# Changing a nanobody against a Staphylococcus phage protein

The target was a phage protein from Staphylococcus.

Target sequence: MKNETLVIQIQDRRYFEETDELGRNYIGYSPDLSDEQIYEAARGFWSLNPSRVFQIDRIFVVYNDRIVLEANLTGLQRIHNGRYYFTGDIINNSEYVGKNIRLNKSQNRVNYIDTLELEDRIY

Starting nanobody, numbered sequentially along the chain: EVQLVESGGGLVQTGDSLRLSCAASGSIADALSEAWFRQAPGKQRELVARVFSDGITRYADFAKVRFTISRDTAKQTVYLQMSSLRPEDTAVYYCAVRTRRGDYWGQGTQVTVSS

A model of the two together, with the target as the first chain:
Amino acid sequence: MKNETLVIQIQDRRYFEETDELGRNYIGYSPDLSDEQIYEAARGFWSLNPSRVFQIDRIFVVYNDRIVLEANLTGLQRIHNGRYYFTGDIINNSEYVGKNIRLNKSQNRVNYIDTLELEDRIY
Amino acid sequence: EVQLVESGGGLVQTGDSLRLSCAASGSIADALSEAWFRQAPGKQRELVARVFSDGITRYADFAKVRFTISRDTAKQTVYLQMSSLRPEDTAVYYCAVRTRRGDYWGQGTQVTVSS
Repeated sequence: MKNETLVIQIQDRRYFEETDELGRNYIGYSPDLSDEQIYEAARGFWSLNPSRVFQIDRIFVVYNDRIVLEANLTGLQRIHNGRYYFTGDIINNSEYVGKNIRLNKSQNRVNYIDTLELEDRIY
Repeated sequence: EVQLVESGGGLVQTGDSLRLSCAASGSIADALSEAWFRQAPGKQRELVARVFSDGITRYADFAKVRFTISRDTAKQTVYLQMSSLRPEDTAVYYCAVRTRRGDYWGQGTQVTVSS
């Protein structure tokens, strides 16, 4: 049943004057972030397919091909127009964090990768 | 049930190009990836190239410049374009398809590159 990994590609950290619905005035990644900060930066807002998200078994947050966080999904909240944020549990001592993953680098920041293909994609 | 049949192999000279084809009977619409492997006499089977369902590719180091994997979804066919062939490319080339139902392999096609 659960057979896909949700992959969220995040970009360089940027700041804004106004806060969003999660109270953030930022998006993106920087090298000094704690796991909790990476999680908050990555958890929304995304164009997600809720029925497909129900089938995932893990979340990877990826920056420049590197997996920087692994999390489980524990909840999904709709904002508007098919946009969502998720809640999740950060996976400590992840076997994947620090490794690279082969991804299509098109405009899609959200990818669903079949878990059977992870080892062929990890490098 | 899926069956894979490779074609396009043969005897060629150093510097030549070949295009290998792999035709699937039965549906591979659910394929996670398609790949070409090769096995030379006395050696272990090794990956040549793989294409994932989202179109991204992975190549062995020896293949990165000279070989291109592609697929035609409508024809259920996977290709390996090989150029600048060398004697060390001599091997049996196998097509493989990974699905959640299992991995499928072709019987192989011989490629022989003479000096």

All structures and binding outcomes here were predicted by computer, and none was measured at the bench.

## Leu32 to Arg

In the Leu32 to Arg variant, predicted binding was far weaker than in the starting design, our first incumbent. The nanobody's Leu32, in CDR1, lay against the target's Asp114, Leu116 and Glu117, where a strand gives way to a helix. Arginine might seem a natural partner for two acids, but the variant could not be placed reliably on the target. I suspect the nonpolar contact with Leu116 mattered more than added charge.

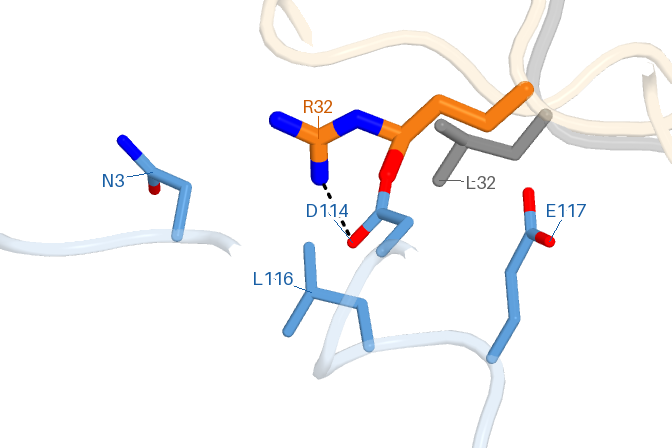
Leu32 to Arg, with the old side chain in gray, the new one in orange, and target residues Asn3, Asp114, Leu116 and Glu117 in blue. Each close-up shows one of several predicted models, with close polar atoms joined by dashes; only those that persist from model to model count as bonds in the text.

## Arg98 to His

With Arg98 changed to His, the nanobody was predicted to bind far less tightly than the incumbent. Arg98, in CDR3, had formed salt bridges with Glu117 and Asp120 on the target's helix. Histidine is shorter and mostly uncharged at neutral pH, so it probably could not replace them, although the modelled complex was too uncertain to show this.

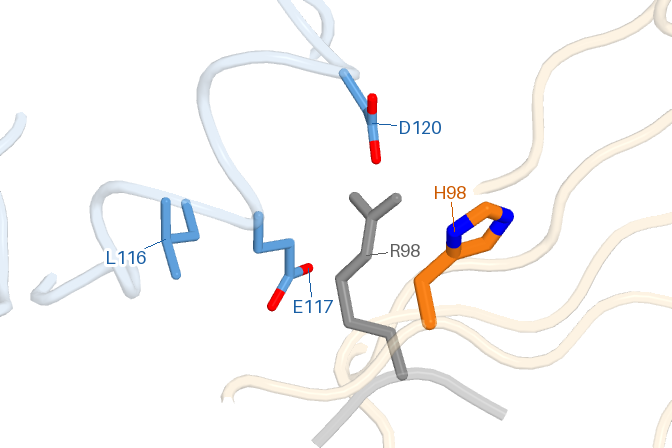
Arg98 to His, beside the target's Leu116, Glu117 and Asp120.

## Arg100 to Ala

If I had to sum up the prediction for Arg100 to Ala, it would be "much worse". In the incumbent, this CDR3 arginine paired with the target's Asp114 and rested against its Asn3 and Leu116. Alanine offers neither the charge nor the reach, which may be why no convincing complex emerged.

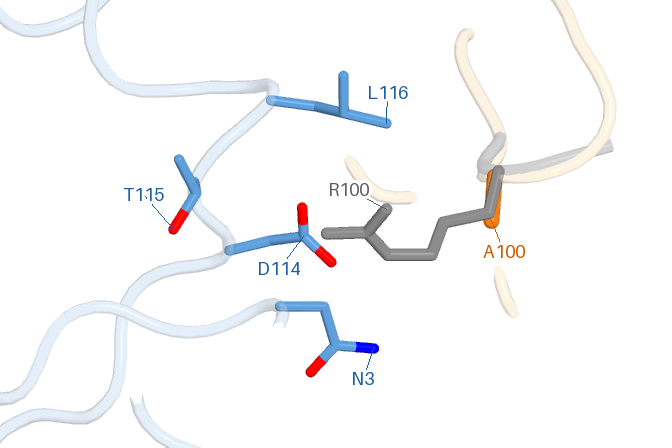
Arg100 to Ala, laid onto the incumbent's pose, with target residues Asn3, Asp114, Thr115 and Leu116.

## Phe52 to Trp

With Phe52 changed to Trp, computed binding went down sharply from the incumbent's. The CDR2 phenylalanine had leaned on Asp120 and Arg121 of the target's helix. Tryptophan is also aromatic, yet it gave no dependable binding geometry. My guess is that the larger double ring did not fit the space.

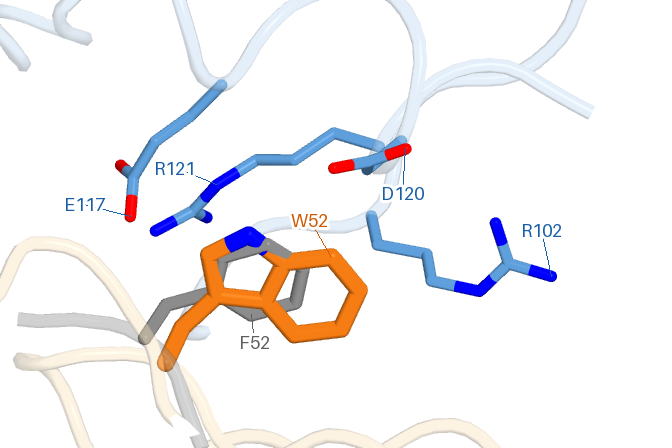
Phe52 to Trp, among the target's Arg102, Glu117, Asp120 and Arg121.

## Leu32 to Phe

When Leu32 to Phe was introduced into the incumbent, predicted binding weakened. The side chain facing the target's Asp114, Leu116 and Glu117 stayed hydrophobic, but its new contacts could not be assigned with confidence. Hydrophobicity alone was apparently not enough, perhaps because a broad, rigid ring fits differently from a compact, branched chain.

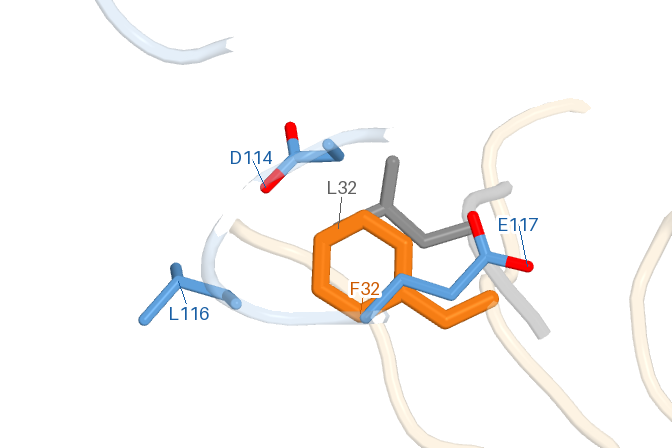
Leu32 to Phe, with the target's Asp114, Leu116 and Glu117.

## Leu32 to His

Checked in silico, Leu32 to His looked like a major downgrade from the incumbent. Leucine's packing against the target's Asp114, Leu116 and Glu117 gave way to an uncertain placement. Histidine is both ring-shaped and polar, so it may have combined the drawbacks of phenylalanine and arginine.

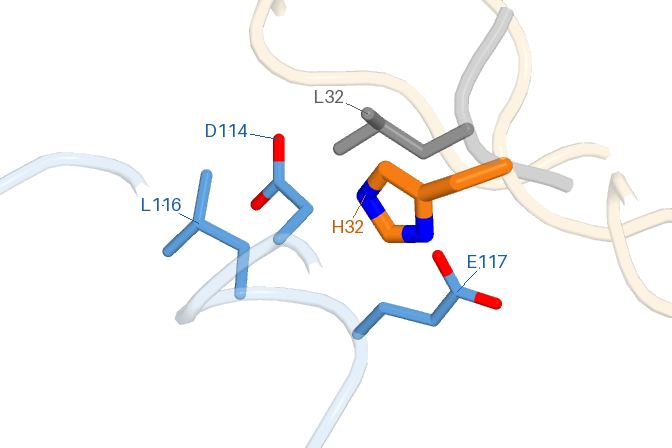
Leu32 to His, next to target residues Asp114, Leu116 and Glu117.

## Phe52 to Arg

In the Phe52 to Arg variant, the modelled hold on the target was weaker than the incumbent's. The ring had touched both an acid and a base, the target's Asp120 and Arg121. An arginine could be drawn to one and repelled by the other, but without a trustworthy structure that remained conjecture.

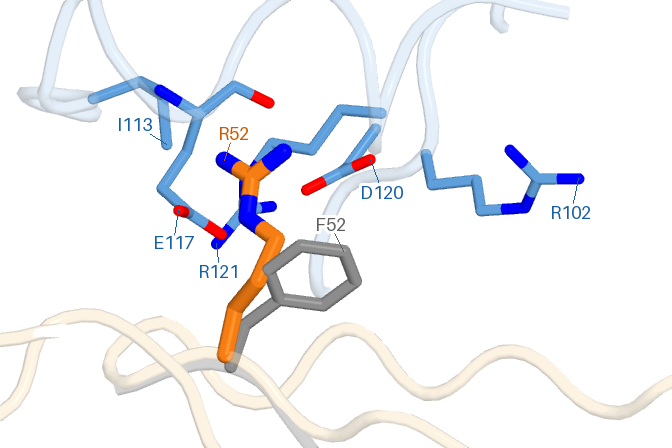
Phe52 to Arg, superimposed on the incumbent's pose, with the target's Arg102, Ile113, Glu117, Asp120 and Arg121.

## Ser33 to Lys

With Ser33 changed to Lys, the nanobody appeared in the prediction to bind much less tightly than the incumbent. This small CDR1 residue had donated a hydrogen bond to the target's Glu117. Lysine could in principle make a salt bridge there, but the variant had no well-defined position on the target. The long side chain may simply have lacked room.

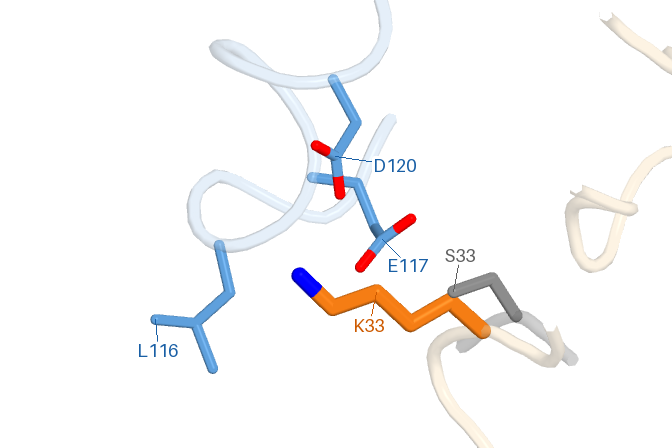
Ser33 to Lys, laid onto the incumbent's pose, near the target's Leu116, Glu117 and Asp120.

## Ile56 to Leu

In a word, the prediction for Ile56 to Leu was "better". Ile56, in CDR2, had rested on Leu103 and Asn104 in a target loop. Leucine kept both contacts and also reached the neighbouring Arg102, while the nanobody's Arg98 gained a salt bridge to the target's Glu119. Moving the branch one carbon outward probably let the side chain lie along more of the loop. This variant became the incumbent.

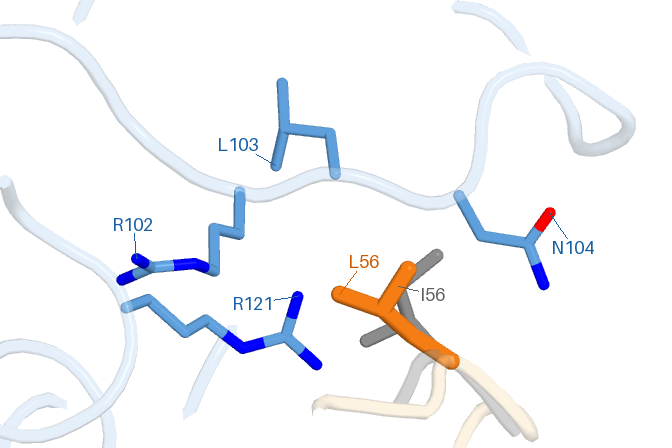
Ile56 to Leu, with target residues Arg102, Leu103, Asn104 and Arg121.

## Arg98 to Lys

With Arg98 changed to Lys, predicted binding went up. In the Leu56 incumbent, Arg98 bridged to the target's Glu119 and Asp120, whereas lysine paired with Asp120 alone, so the contacts did not explain the gain. Unlike histidine, lysine kept a full positive charge on a long side chain, which is probably what this acidic stretch required. Lys98 was carried forward with Leu56.

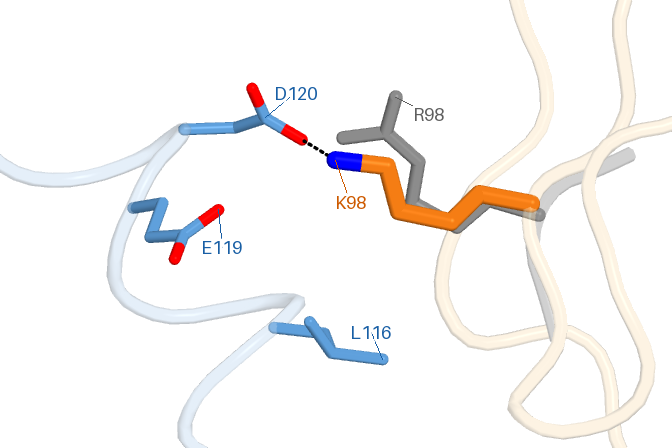
Arg98 to Lys, beside the target's Leu116, Glu119 and Asp120.

## Phe52 to Ser

Introducing Phe52 to Ser into the new incumbent greatly weakened computed binding. The ring by then lay across the target's Glu117, Asp120 and Arg121. Serine could cover little of that surface, and the variant yielded no credible complex. Together with the tryptophan result, this suggested a narrow tolerance for size and shape.

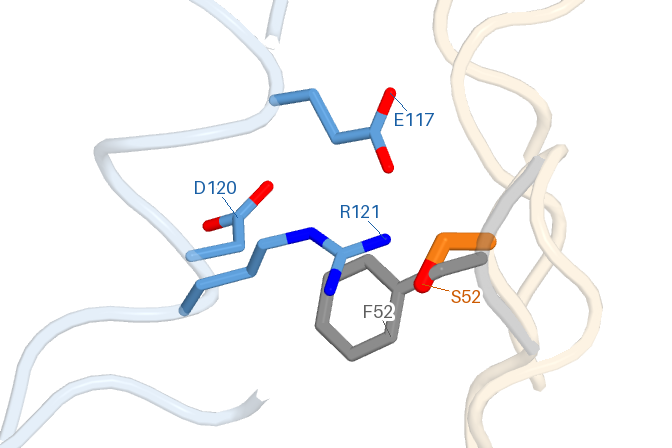
Phe52 to Ser, overlaid on the incumbent's pose, with the target's Glu117, Asp120 and Arg121.

## Asp54 to Tyr

On the computer, Asp54 to Tyr looked like a severe downgrade. In the incumbent, this CDR2 aspartate formed a salt bridge with the target's Arg121 and hydrogen bonds, one involving backbone, with its Asn104. It also sat close to the like charge of the target's Glu117. Tyrosine could not be positioned with any certainty, but I infer that losing the salt bridge, adding bulk, or both outweighed any relief from repulsion.

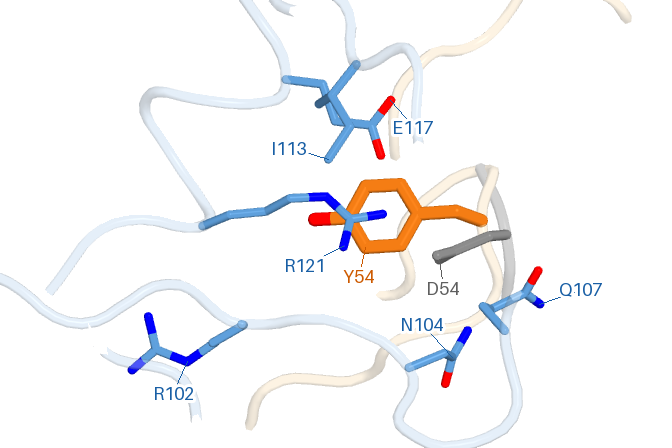
Asp54 to Tyr, laid onto the incumbent's pose, with target residues including Asn104, Glu117 and Arg121.

## Arg100 to Phe

In the Arg100 to Phe variant, the predicted association was far weaker than in the incumbent. Arg100 had bridged to the target's Asp114, touched its Asn3 and Leu116, and hydrogen-bonded to the Asn3 backbone. Phenylalanine supplied bulk that alanine had lacked, yet the placement was again unreliable. That pointed to arginine's charge and hydrogen bonding as the likely missing ingredients.

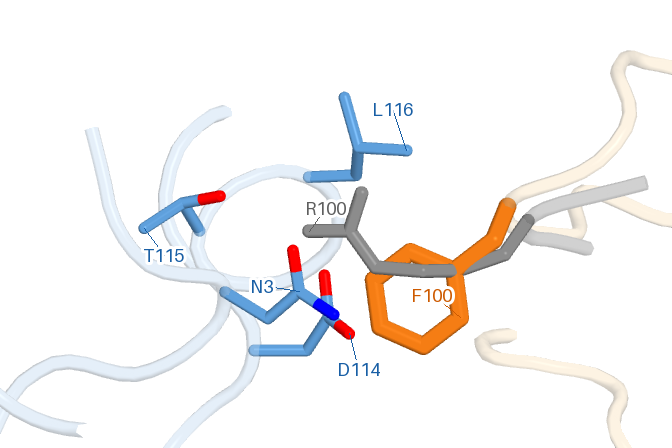
Arg100 to Phe, superimposed on the incumbent's pose, with the target's Asn3, Asp114, Thr115 and Leu116.

## Phe52 to Arg, alongside Leu56 and Lys98

With Phe52 changed to Arg in this newer background, the nanobody was predicted to bind far less tightly than the incumbent. No clear arrangement replaced the ring's contacts with the target's Glu117, Asp120 and Arg121. Even with two acids nearby, a flexible, charged side chain seemed a poor substitute for a flat, nonpolar one.

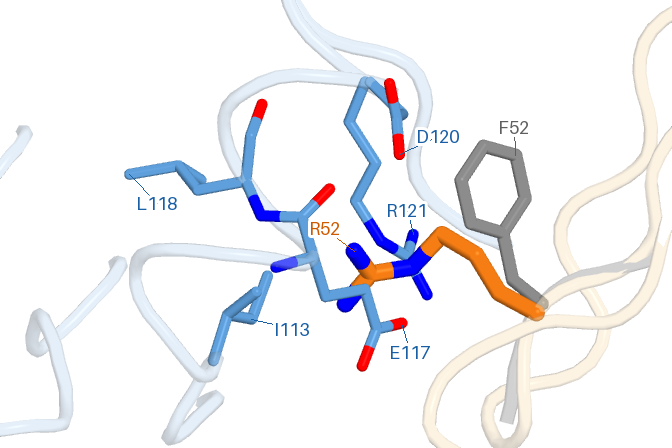
Phe52 to Arg, overlaid on the incumbent's pose, with target residues Ile113, Glu117, Leu118, Asp120 and Arg121.

## Arg58 to Val

My one-word summary of the computed result for Arg58 to Val would be "better". In the incumbent, this CDR2 arginine lay against the target's Arg102, putting two positive charges close together. Valine kept the contact without the charge, so relief of repulsion was the likeliest explanation. Val58 joined Leu56 and Lys98 in the incumbent.

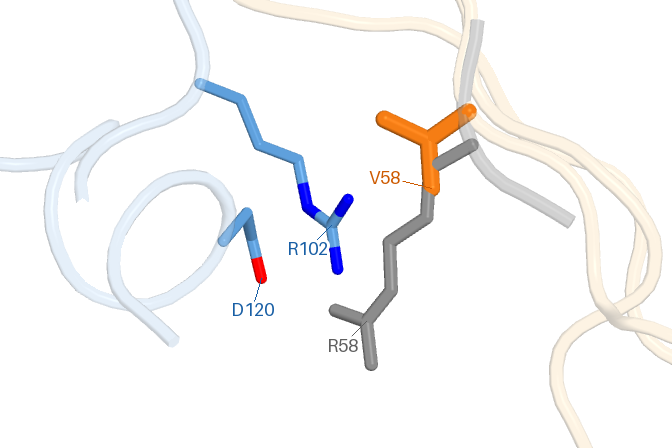
Arg58 to Val, with the target's Arg102 and Asp120.

## Phe52 to Leu

With Phe52 changed to Leu, modelled binding fell below the incumbent's. Leucine still touched the target's Glu117 and Arg121 but no longer its Asp120, and the nanobody's Leu32 lost contact with Glu117. New hydrogen bonds appeared, from the nanobody's Ser33 to Asp120 and from its Ser53 to Glu117. They apparently did not make up for the lost packing, and Phe52 stayed.

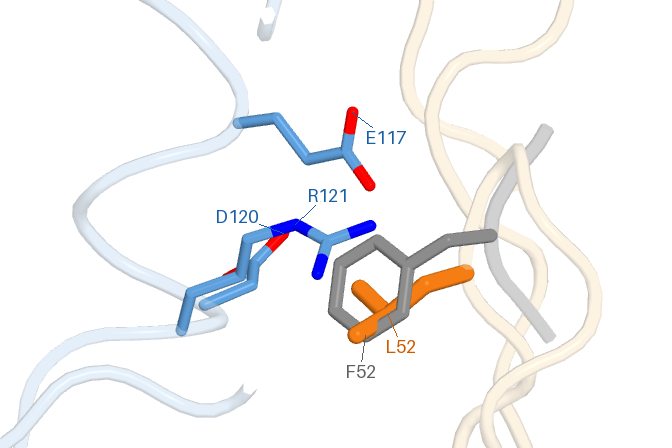
Phe52 to Leu, beside target residues Glu117, Asp120 and Arg121.

## Leu32 to Val

When Leu32 to Val was introduced into the incumbent, predicted binding was essentially unchanged. Valine kept the packing against the target's Asp114, Leu116 and Glu117, and the nanobody's Ser53 gained a hydrogen bond to Glu117. This fitted a preference for compact aliphatic side chains at position 32, although the other replacements had been tried in the starting background. The incumbent kept leucine.

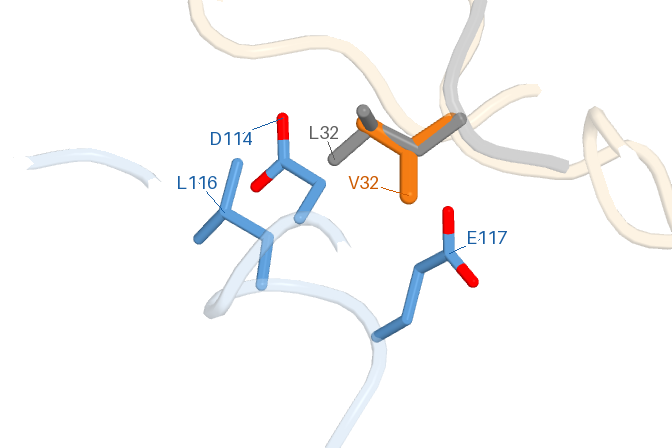
Leu32 to Val, with the target's Asp114, Leu116 and Glu117.

## Gly55 to Glu

Checked in silico against the incumbent, Gly55 to Glu looked like a wash. This CDR2 glycine only grazed the target's Asn104, and glutamate did no more. The position presumably lay too near the rim of the interface for the added charge to matter, and the change was not kept.

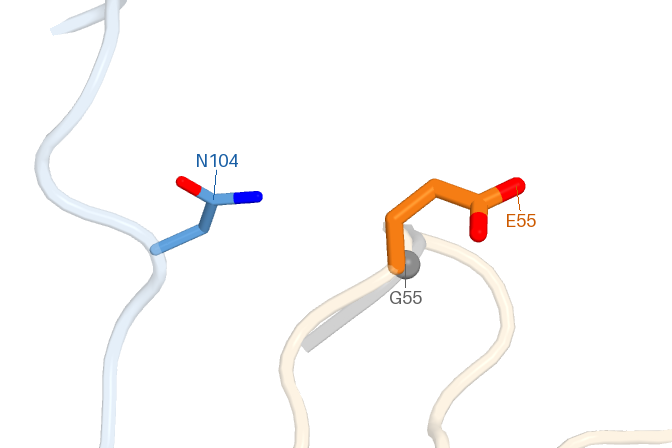
Gly55 to Glu, near the target's Asn104.

## Ile56 to Leu, Arg58 to Val and Arg98 to Lys together

The best design overall carried these three changes. It was predicted to bind far better than the starting nanobody, though confidence in its modelled interface was only moderate.

Its sequence: EVQLVESGGGLVQTGDSLRLSCAASGSIADALSEAWFRQAPGKQRELVARVFSDGLTVYADFAKVRFTISRDTAKQTVYLQMSSLRPEDTAVYYCAVKTRRGDYWGQGTQVTVSS

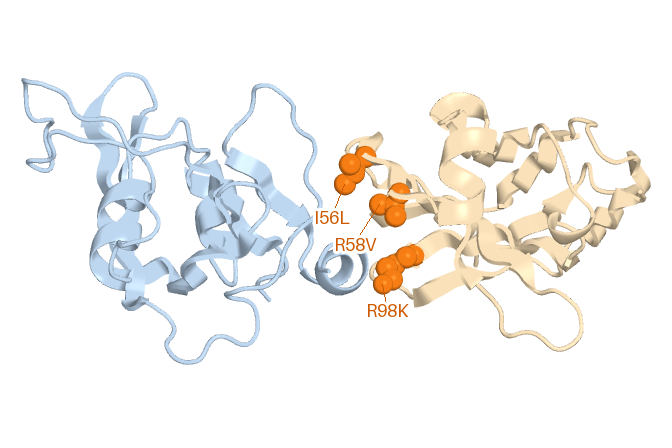
The whole complex, with the target in pale blue, the nanobody in pale orange, and the changed side chains Leu56, Val58 and Lys98 as orange spheres.

## What this target wants from a binder

The predictions favored long, positively charged side chains facing the target's acids. In the best design's model, the nanobody's Arg100 paired with Asp114, its Lys98 reached Glu119 as well as Asp120, and its Arg50, which was never varied, also paired with Asp120. Opposite the target's arginines the preference was different: the nanobody's acidic Asp54 met Arg121, while its neutral Val58 and Leu56 lay against Arg102, with Leu56 extending along Leu103 and Asn104.

Shape seemed to count alongside charge. Nanobody position 52 did best with phenylalanine spread over the target's Glu117, Asp120 and Arg121, ahead of tryptophan, arginine, serine and leucine. Position 32 accepted leucine or valine against the target's Asp114, Leu116 and Glu117, and the peripheral position 55 took glycine or glutamate about equally well.

On the nanobody, the predictions argued against giving up the charges at 54, 98 and 100, and against putting rings at 32. They also disfavored arginine at 32, 52 or 58 and lysine at 33. Acidic as this site was, a nearby carboxylate was not enough reason to replace a well-fitted neutral side chain with a positive one.